Engineer: How does a small protein grip a surface that mixes exposed strand backbone, greasy side chains and an acidic, glycine-rich loop? That is the problem posed by this adhesin from Bacillales, or possibly one domain of it.

The target sequence is: MIITDQAKSYIEKMMKENGEINLRFTFEGIGCCGPNFGVTLSEQQEDDKVEIINGINVSVDKRVVDATENITLDFEGTEEDGGLVFQNNNSCC

The starting 68-residue minibinder is: SKTVVSFTFKKGNKQIAFLMPKRKAKRNIRRFRRFFRRFFRRFFGDEIEDDEELEELFEEFLKKIEQQ

The two are predicted to dock like this:
């Protein structure tokens, strides 16, 4: 997993605004290409895969480790109006 | 409840997420709606069929805010 400097800046800003220090990749059910994932700011869970990526504390639900290991987390937009974008996602549908 | 709203959306091989202060989304909903619609059209392009689809997506986002 890669986190760009632009995505890092956005994530850190949101962490500061909310008093969180952990980015968590969540299990969102099973899709056509395997497990779907989401992302939120929350504490790690006991069985998560944990690592630090570009200075960001990341925890990944074990059910989505394979789905997230080759993605790039980037940012698009302006400082006030933007969002996270995910690259290298698989598509079956 | 959390002070951060997370919203994730995937269509085709494209996926986005918003991590934002709950108060920001609620304080100026019209400004956020314009941003939301512009961002989805820019990122998903022609994969968004019409304005009705964008409005449905925005309503789903608002429901997530209410649930969090």
């Amino acid at each position: 997993m890669i986190i760009t400097d632009q995505a890092k800046s956005y994530i850190e800003k949101m962490m500061k605004e909310n008093g969180e220090i952990n980015l968590r990749f969540t299990f969102e059910g099973i899709g056509c290409c395997g497990p779907n994932f989401g992302v939120t700011l929350s504490e790690q869970q006991e069985d998560d895969k944990v690592e630090i990526i570009n200075g960001i504390n990341v925890s990944v639900d074990k059910r989505v480790v394979d789905a997230t290991e080759n993605i790039t987390l980037d940012f698009e937009g302006t400082e006030e109006d933007g969002g996270l974008v995910f690259q290298n996602n698989n598509s079956c549908c | 409840s959390k002070t951060v709203v997370s919203f994730t959306f995937k269509k085709g091989n494209k996926q986005i997420a918003f991590l934002m202060p709950k108060r920001k989304a609620k304080r100026n909903i019209r400004r956020f709606r314009r941003f939301f619609r512009r961002f989805f059209r820019r990122f998903f392009g022609d994969e968004i069929e019409d304005d009705e689809e964008l409005e449905e997506l925005f309503e789903e986002f608002l429901k997530k805010i209410e649930q969090q």

Analyst: The structures and every verdict on binding here come from computation, not from experiment. At the start, binder Q15 and A17 pair backbone to backbone with target F86 and L84. Binder L19 sits among hydrophobic target residues including Y10 and M14, and the binder's second helix lies along the acidic loop.

Engineer: Take K10R, in the binder's first strand. The lysine hydrogen-bonds to the backbone of target N90.

Analyst: This replacement is predicted to strengthen binding and is kept. Arginine lies against target N36 and bonds to the F37 backbone, while binder Q15 loses its bond to target N89. The broad guanidinium group may suit that strand better.

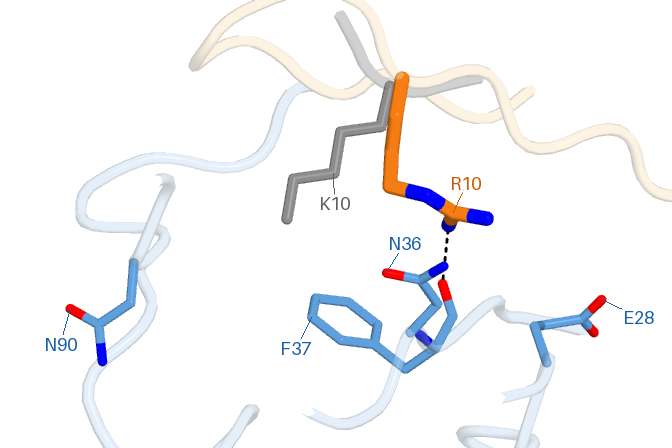
Binder K10R near target N36, F37 and N90, with the old side chain gray, the new one orange and target residues blue. Dashes in these pictures mark polar contacts in a single prediction; the text follows the consensus of the predictions, so the two can differ.

Engineer: What about K2P+F43Q? Binder K2, in a loop, grazes target N18 and T40, and F43, in the second helix, rests on target V85.

Analyst: The mutant is expected to be a stronger binder and becomes the best design so far. P2 only brushes target N18, while Q43 hydrogen-bonds to target E76. An amide plausibly suits that acidic neighbor, though either replacement could be responsible.

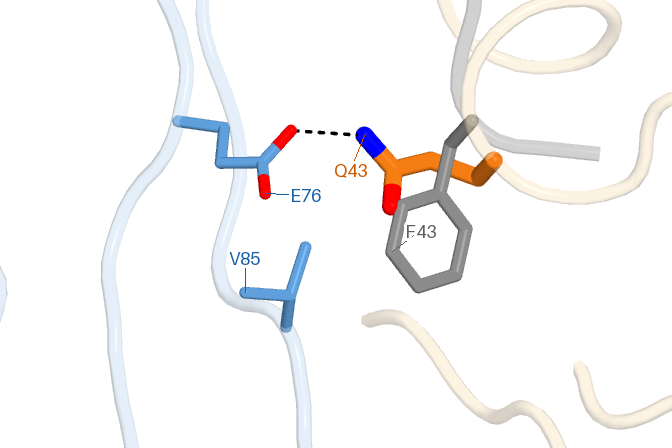
Binder F43Q with target E76 and V85.

Engineer: And F18M, in the second strand? The ring lies against target G82 and G83.

Analyst: It is predicted to weaken binding greatly. Methionine finds no lasting contact, binder L19 slips off target Y10, and binder R42 loses its salt bridge to target E76. In these surroundings, a flat ring may cover the glycines better than a flexible chain.

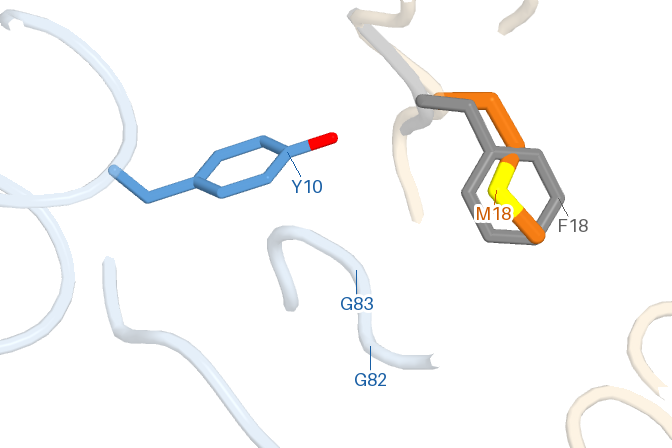
Binder F18M with target Y10, G82 and G83.

Engineer: How does N13S+F18M+I65V fare? Besides F18 on the target glycines, it changes loop residue N13, which skims target N89 and S91, and I65, off the interface in the third helix.

Analyst: It is far less likely to bind, by the model. S13 and V65 sit much as their predecessors do, while M18 again lacks a partner and binder L19 leaves target Y10. That resemblance points to F18M.

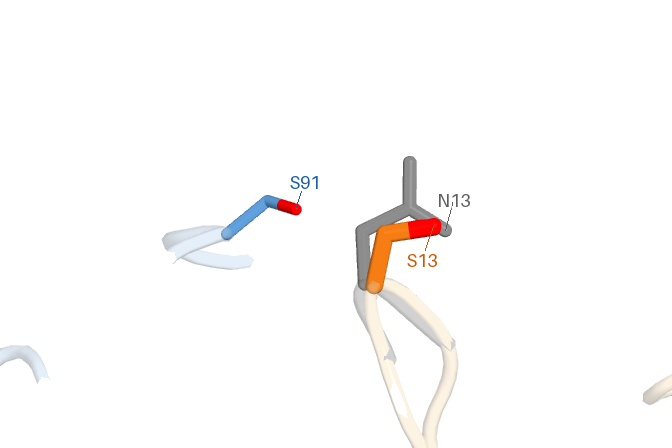
Binder N13S beside target S91.

Engineer: Consider N13S+K24L. N13 has those glancing contacts, and K24, in the first helix, hydrogen-bonds to the backbone of target E80.

Analyst: This is expected to be a much weaker binder. S13 stays peripheral, and L24 has no stable hold on the target. Leucine's side chain cannot donate a hydrogen bond, which may explain the loss.

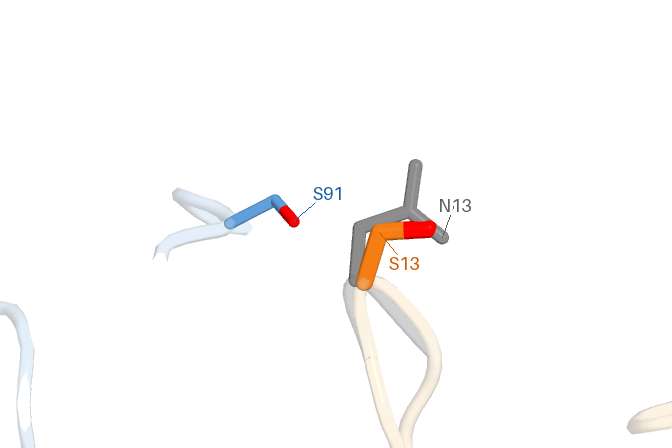
Binder N13S, from N13S+K24L, near target S91.

Engineer: What does N13S do alone, at the fringe of target N89 and S91?

Analyst: Predicted binding is about the same, and it is not kept. Serine makes the same faint contacts, which implicates K24L in the previous mutant.

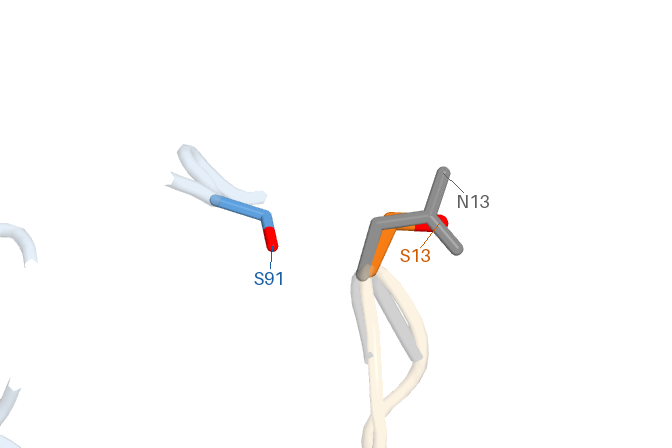
Binder N13S with target S91.

Engineer: And I16H+F35Y+F39L? Second-strand I16 lightly meets target L84, V85 and F86. In the second helix, F35 rests on target D81 and G82, and F39 on target E76, G82 and G83.

Analyst: Together they are predicted to weaken binding sharply. H16 meets target V85, and Y35 lies against target E80 and D81 and bonds to the G82 backbone, but L39 only grazes target D81. Losing the F39 ring may outweigh the gains, though its effect is not isolated.

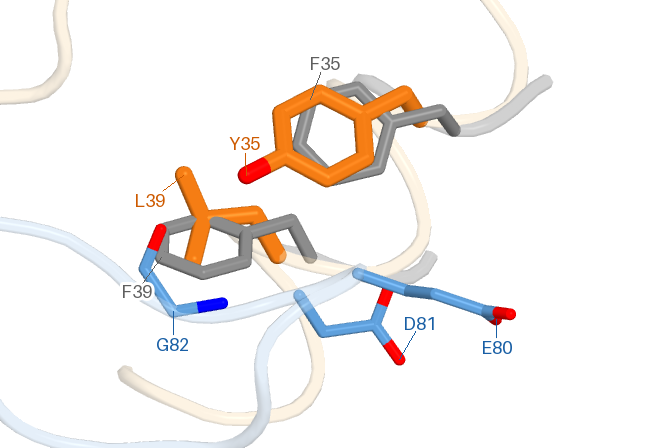
Binder F35Y and F39L near target E80, D81 and G82, with the old binder laid onto the new pose.

Engineer: What of R10A+Q43W? Binder R10 engages target N36 and F37, and Q43 bonds to target E76.

Analyst: By the model, this mutant is much less likely to bind. A10 loses touch with the target, and W43 settles on target V85 and F86. New hydrogen bonds to target N88 and S91 form elsewhere, but apparently do not make up for those surrendered.

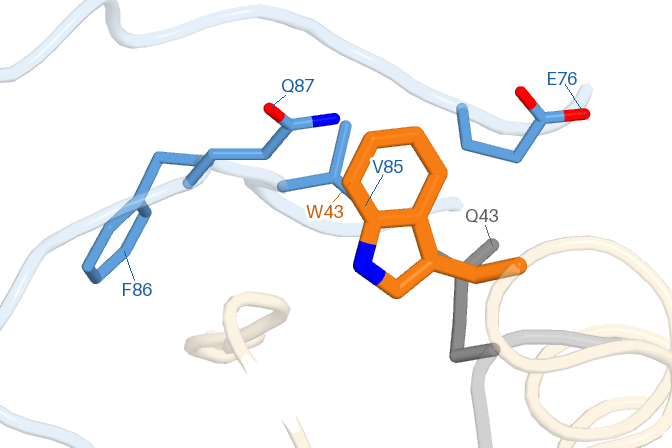
Binder Q43W with target E76, V85 and F86.

Engineer: Take I16L+R42K. I16 skims the target strand around V85, and second-helix R42 forms a salt bridge with target E76.

Analyst: A far weaker binder is expected. L16 keeps the light contacts, K42 scarcely reaches target E76, and binder L19 leaves target Y10. Lysine's shorter reach may matter, as may leucine's lower preference for strands.

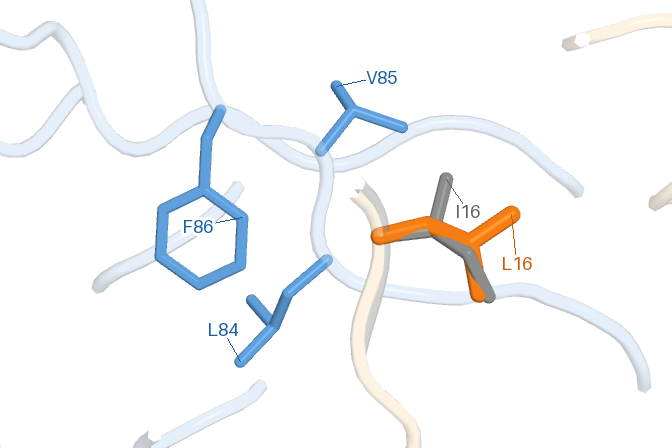
Binder I16L with target L84, V85 and F86.

Engineer: How about T3S+P21T+K24R? Binder T3 bonds to the target E17 backbone, P21 rests on target M14 and E17, and K24 bonds to the target E80 backbone.

Analyst: The combination is predicted to weaken binding. S3 just brushes target N18, T21 lies against target E17 and N18, and binder V4 loses contacts there. R24 moves to target M14 and forms a salt bridge with E17, but nears the positive target K13. Repulsion and lost backbone bonds may outweigh that bridge.

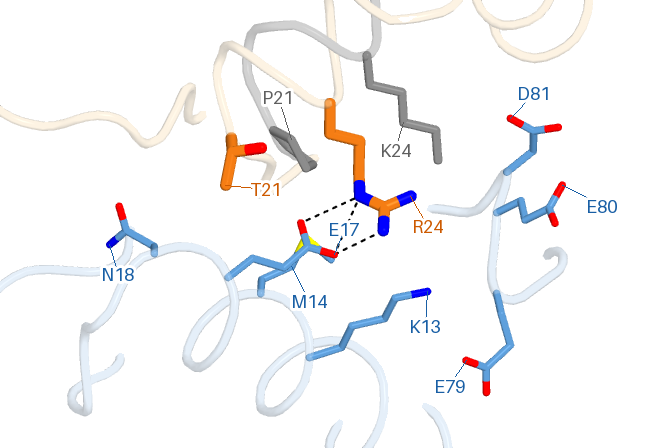
Binder K24R and P21T with target K13, M14, E17, N18 and E80.

Engineer: And D46G, at a binder loop position with no lasting target contact?

Analyst: Predicted binding is essentially unchanged, so the best design so far stands. Glycine also stays clear of the target, which probably explains the indifference.

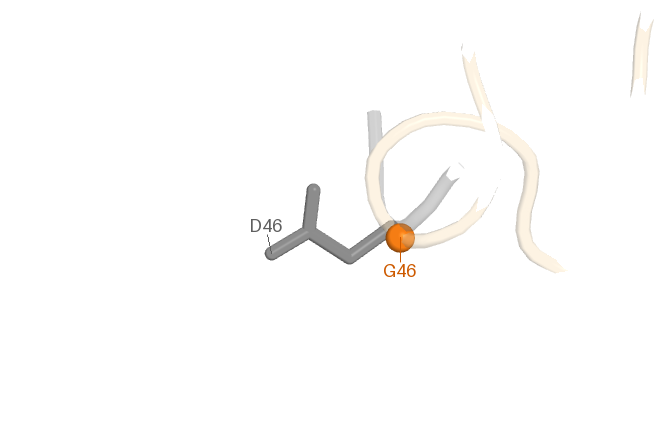
Binder D46G, with no target residue close enough to draw.

Engineer: What happens with Q15V+K24N? Q15 touches target F37 and F86 and bonds to the backbone of each, while K24 bonds to target E80.

Analyst: The mutant is expected to be a weaker binder. V15 touches target F37, F86 and N89 and keeps the backbone pairing with F86, but loses the F37 bond. N24 loses hold of the target. Either missing hydrogen bond could account for it.

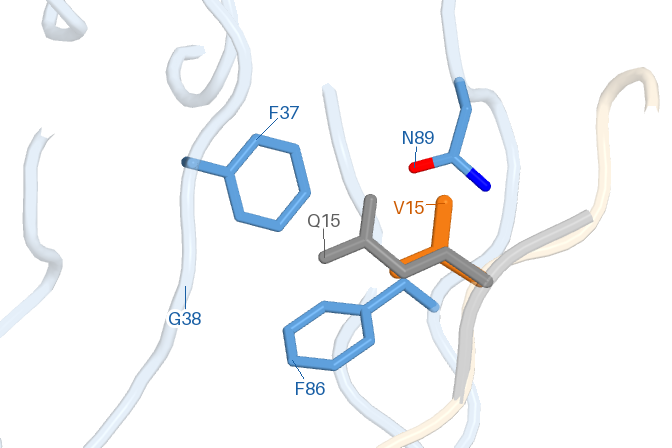
Binder Q15V with target F37, F86 and N89.

Engineer: Consider F61L, in the third helix, where the phenylalanine makes no regular target contact.

Analyst: It is far less likely to bind, by the model. Leucine makes none either, yet binder V4, F18 and R42 lose contacts with target E17, G82 and E76, respectively. Direct contacts do not explain this; perhaps the ring supports the binder's fold.

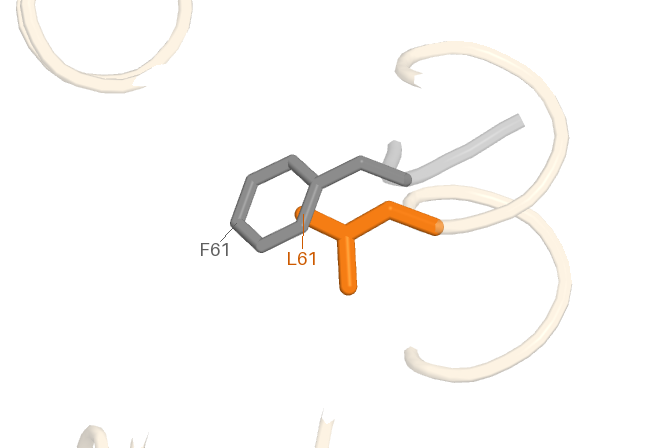
Binder F61L, with no target residue near enough to show.

Engineer: What about I16T? The isoleucine only grazes target L84, V85 and F86.

Analyst: It is predicted to weaken binding greatly. Threonine brushes target F86 and Q87, binder T8 leaves target G38, and binder V4 loses contacts with target E17 and N18. Threonine is also beta-branched, so isoleucine's particular hydrophobic shape may be what helps position the strands.

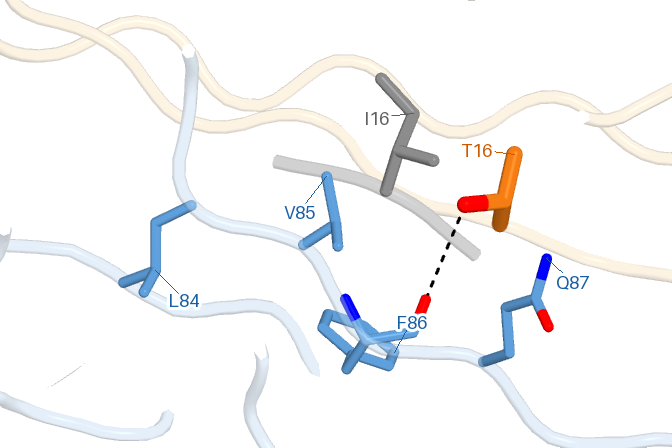
Binder I16T with target L84, V85, F86 and Q87.

Engineer: And F18M+F35A+E52A? F18 covers target G82 and G83, F35 rests on target D81 and G82, and third-helix E52 is off the interface.

Analyst: This is expected to be a stronger binder and becomes the best design so far. M18 skims target Y10 and G82, A35 fits against target E80 and D81, and A52 stays clear. Binder I16 now rests on target V85, while binder R38 and R42 engage target D81, the latter through a salt bridge. The small alanine may let the helix settle differently against the acidic loop, though no mutant isolates it. F18M, unfavorable alone, is at least tolerated in this company.

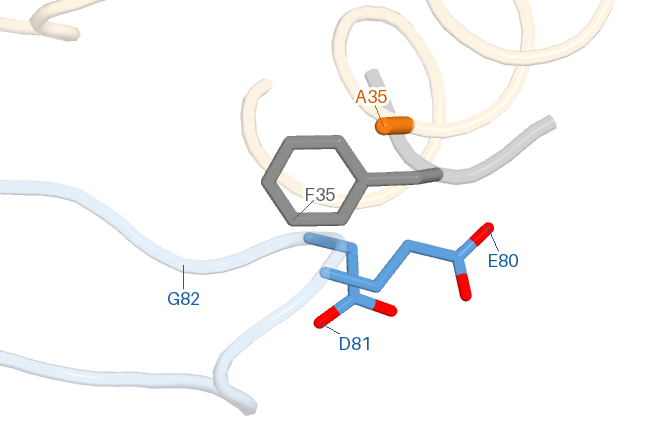
Binder F35A with target E80, D81 and G82.

Engineer: How does L19H+R38Q+R42V fare? L19 lies against target Y10 and M14, its backbone bonding to Y10, and both arginines engage target D81.

Analyst: By the model, it is much less likely to bind. No reliable bound arrangement emerges, so new contacts cannot be described. Putting a polar ring on a hydrophobic patch and removing positive charge beside an acidic loop could both contribute.

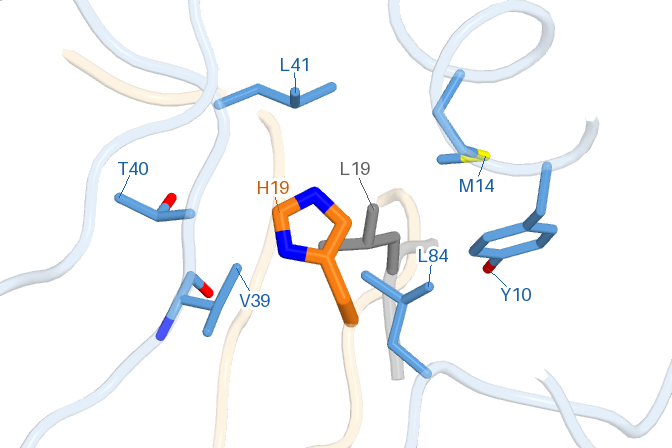
Binder L19H with target Y10, M14, L41 and L84.

Engineer: Which design comes out best overall?

Analyst: The one carrying K2P+K10R+F18M+F35A+F43Q+E52A. It is expected to be a far stronger binder than the start, and its interface is predicted with confidence.

Its sequence is: SPTVVSFTFRKGNKQIAMLMPKRKAKRNIRRFRRAFRRFFRRQFGDEIEDDAELEELFEEFLKKIEQQ

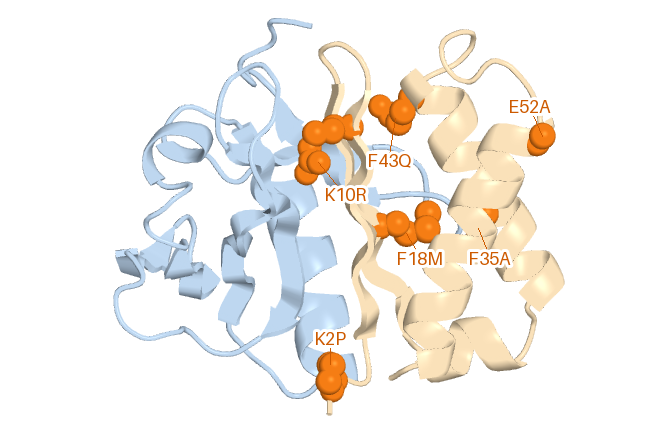
The whole final complex, with the target pale blue, the binder pale orange and side chains that differ from the start as orange spheres.

Engineer: So what does this target want from a binder?

Analyst: The predictions favor backbone pairing of binder Q15 and A17 with target F86 and L84, backed by long hydrogen-bond donors, binder R10 and Q15, reaching the target F37 backbone. Nonpolar binder V4, L19 and P21 cover the target helix around M14.

Along the acidic loop, they favor a combination of small A35, aromatic F39 over the target glycines, and positive R31, R38 and R42 facing target E80 and D81, with the amide of binder Q43 bonding to target E76.

They argue against replacing binder I16 or shrinking F61, despite their light or absent contacts when tested, and against F18M on its own. Every mutant replacing binder K24 is also predicted to bind more weakly, although K24 is not among the final design's main contacts. Finally, they disfavor making binder L19 polar while stripping away the arginines that face the acidic loop.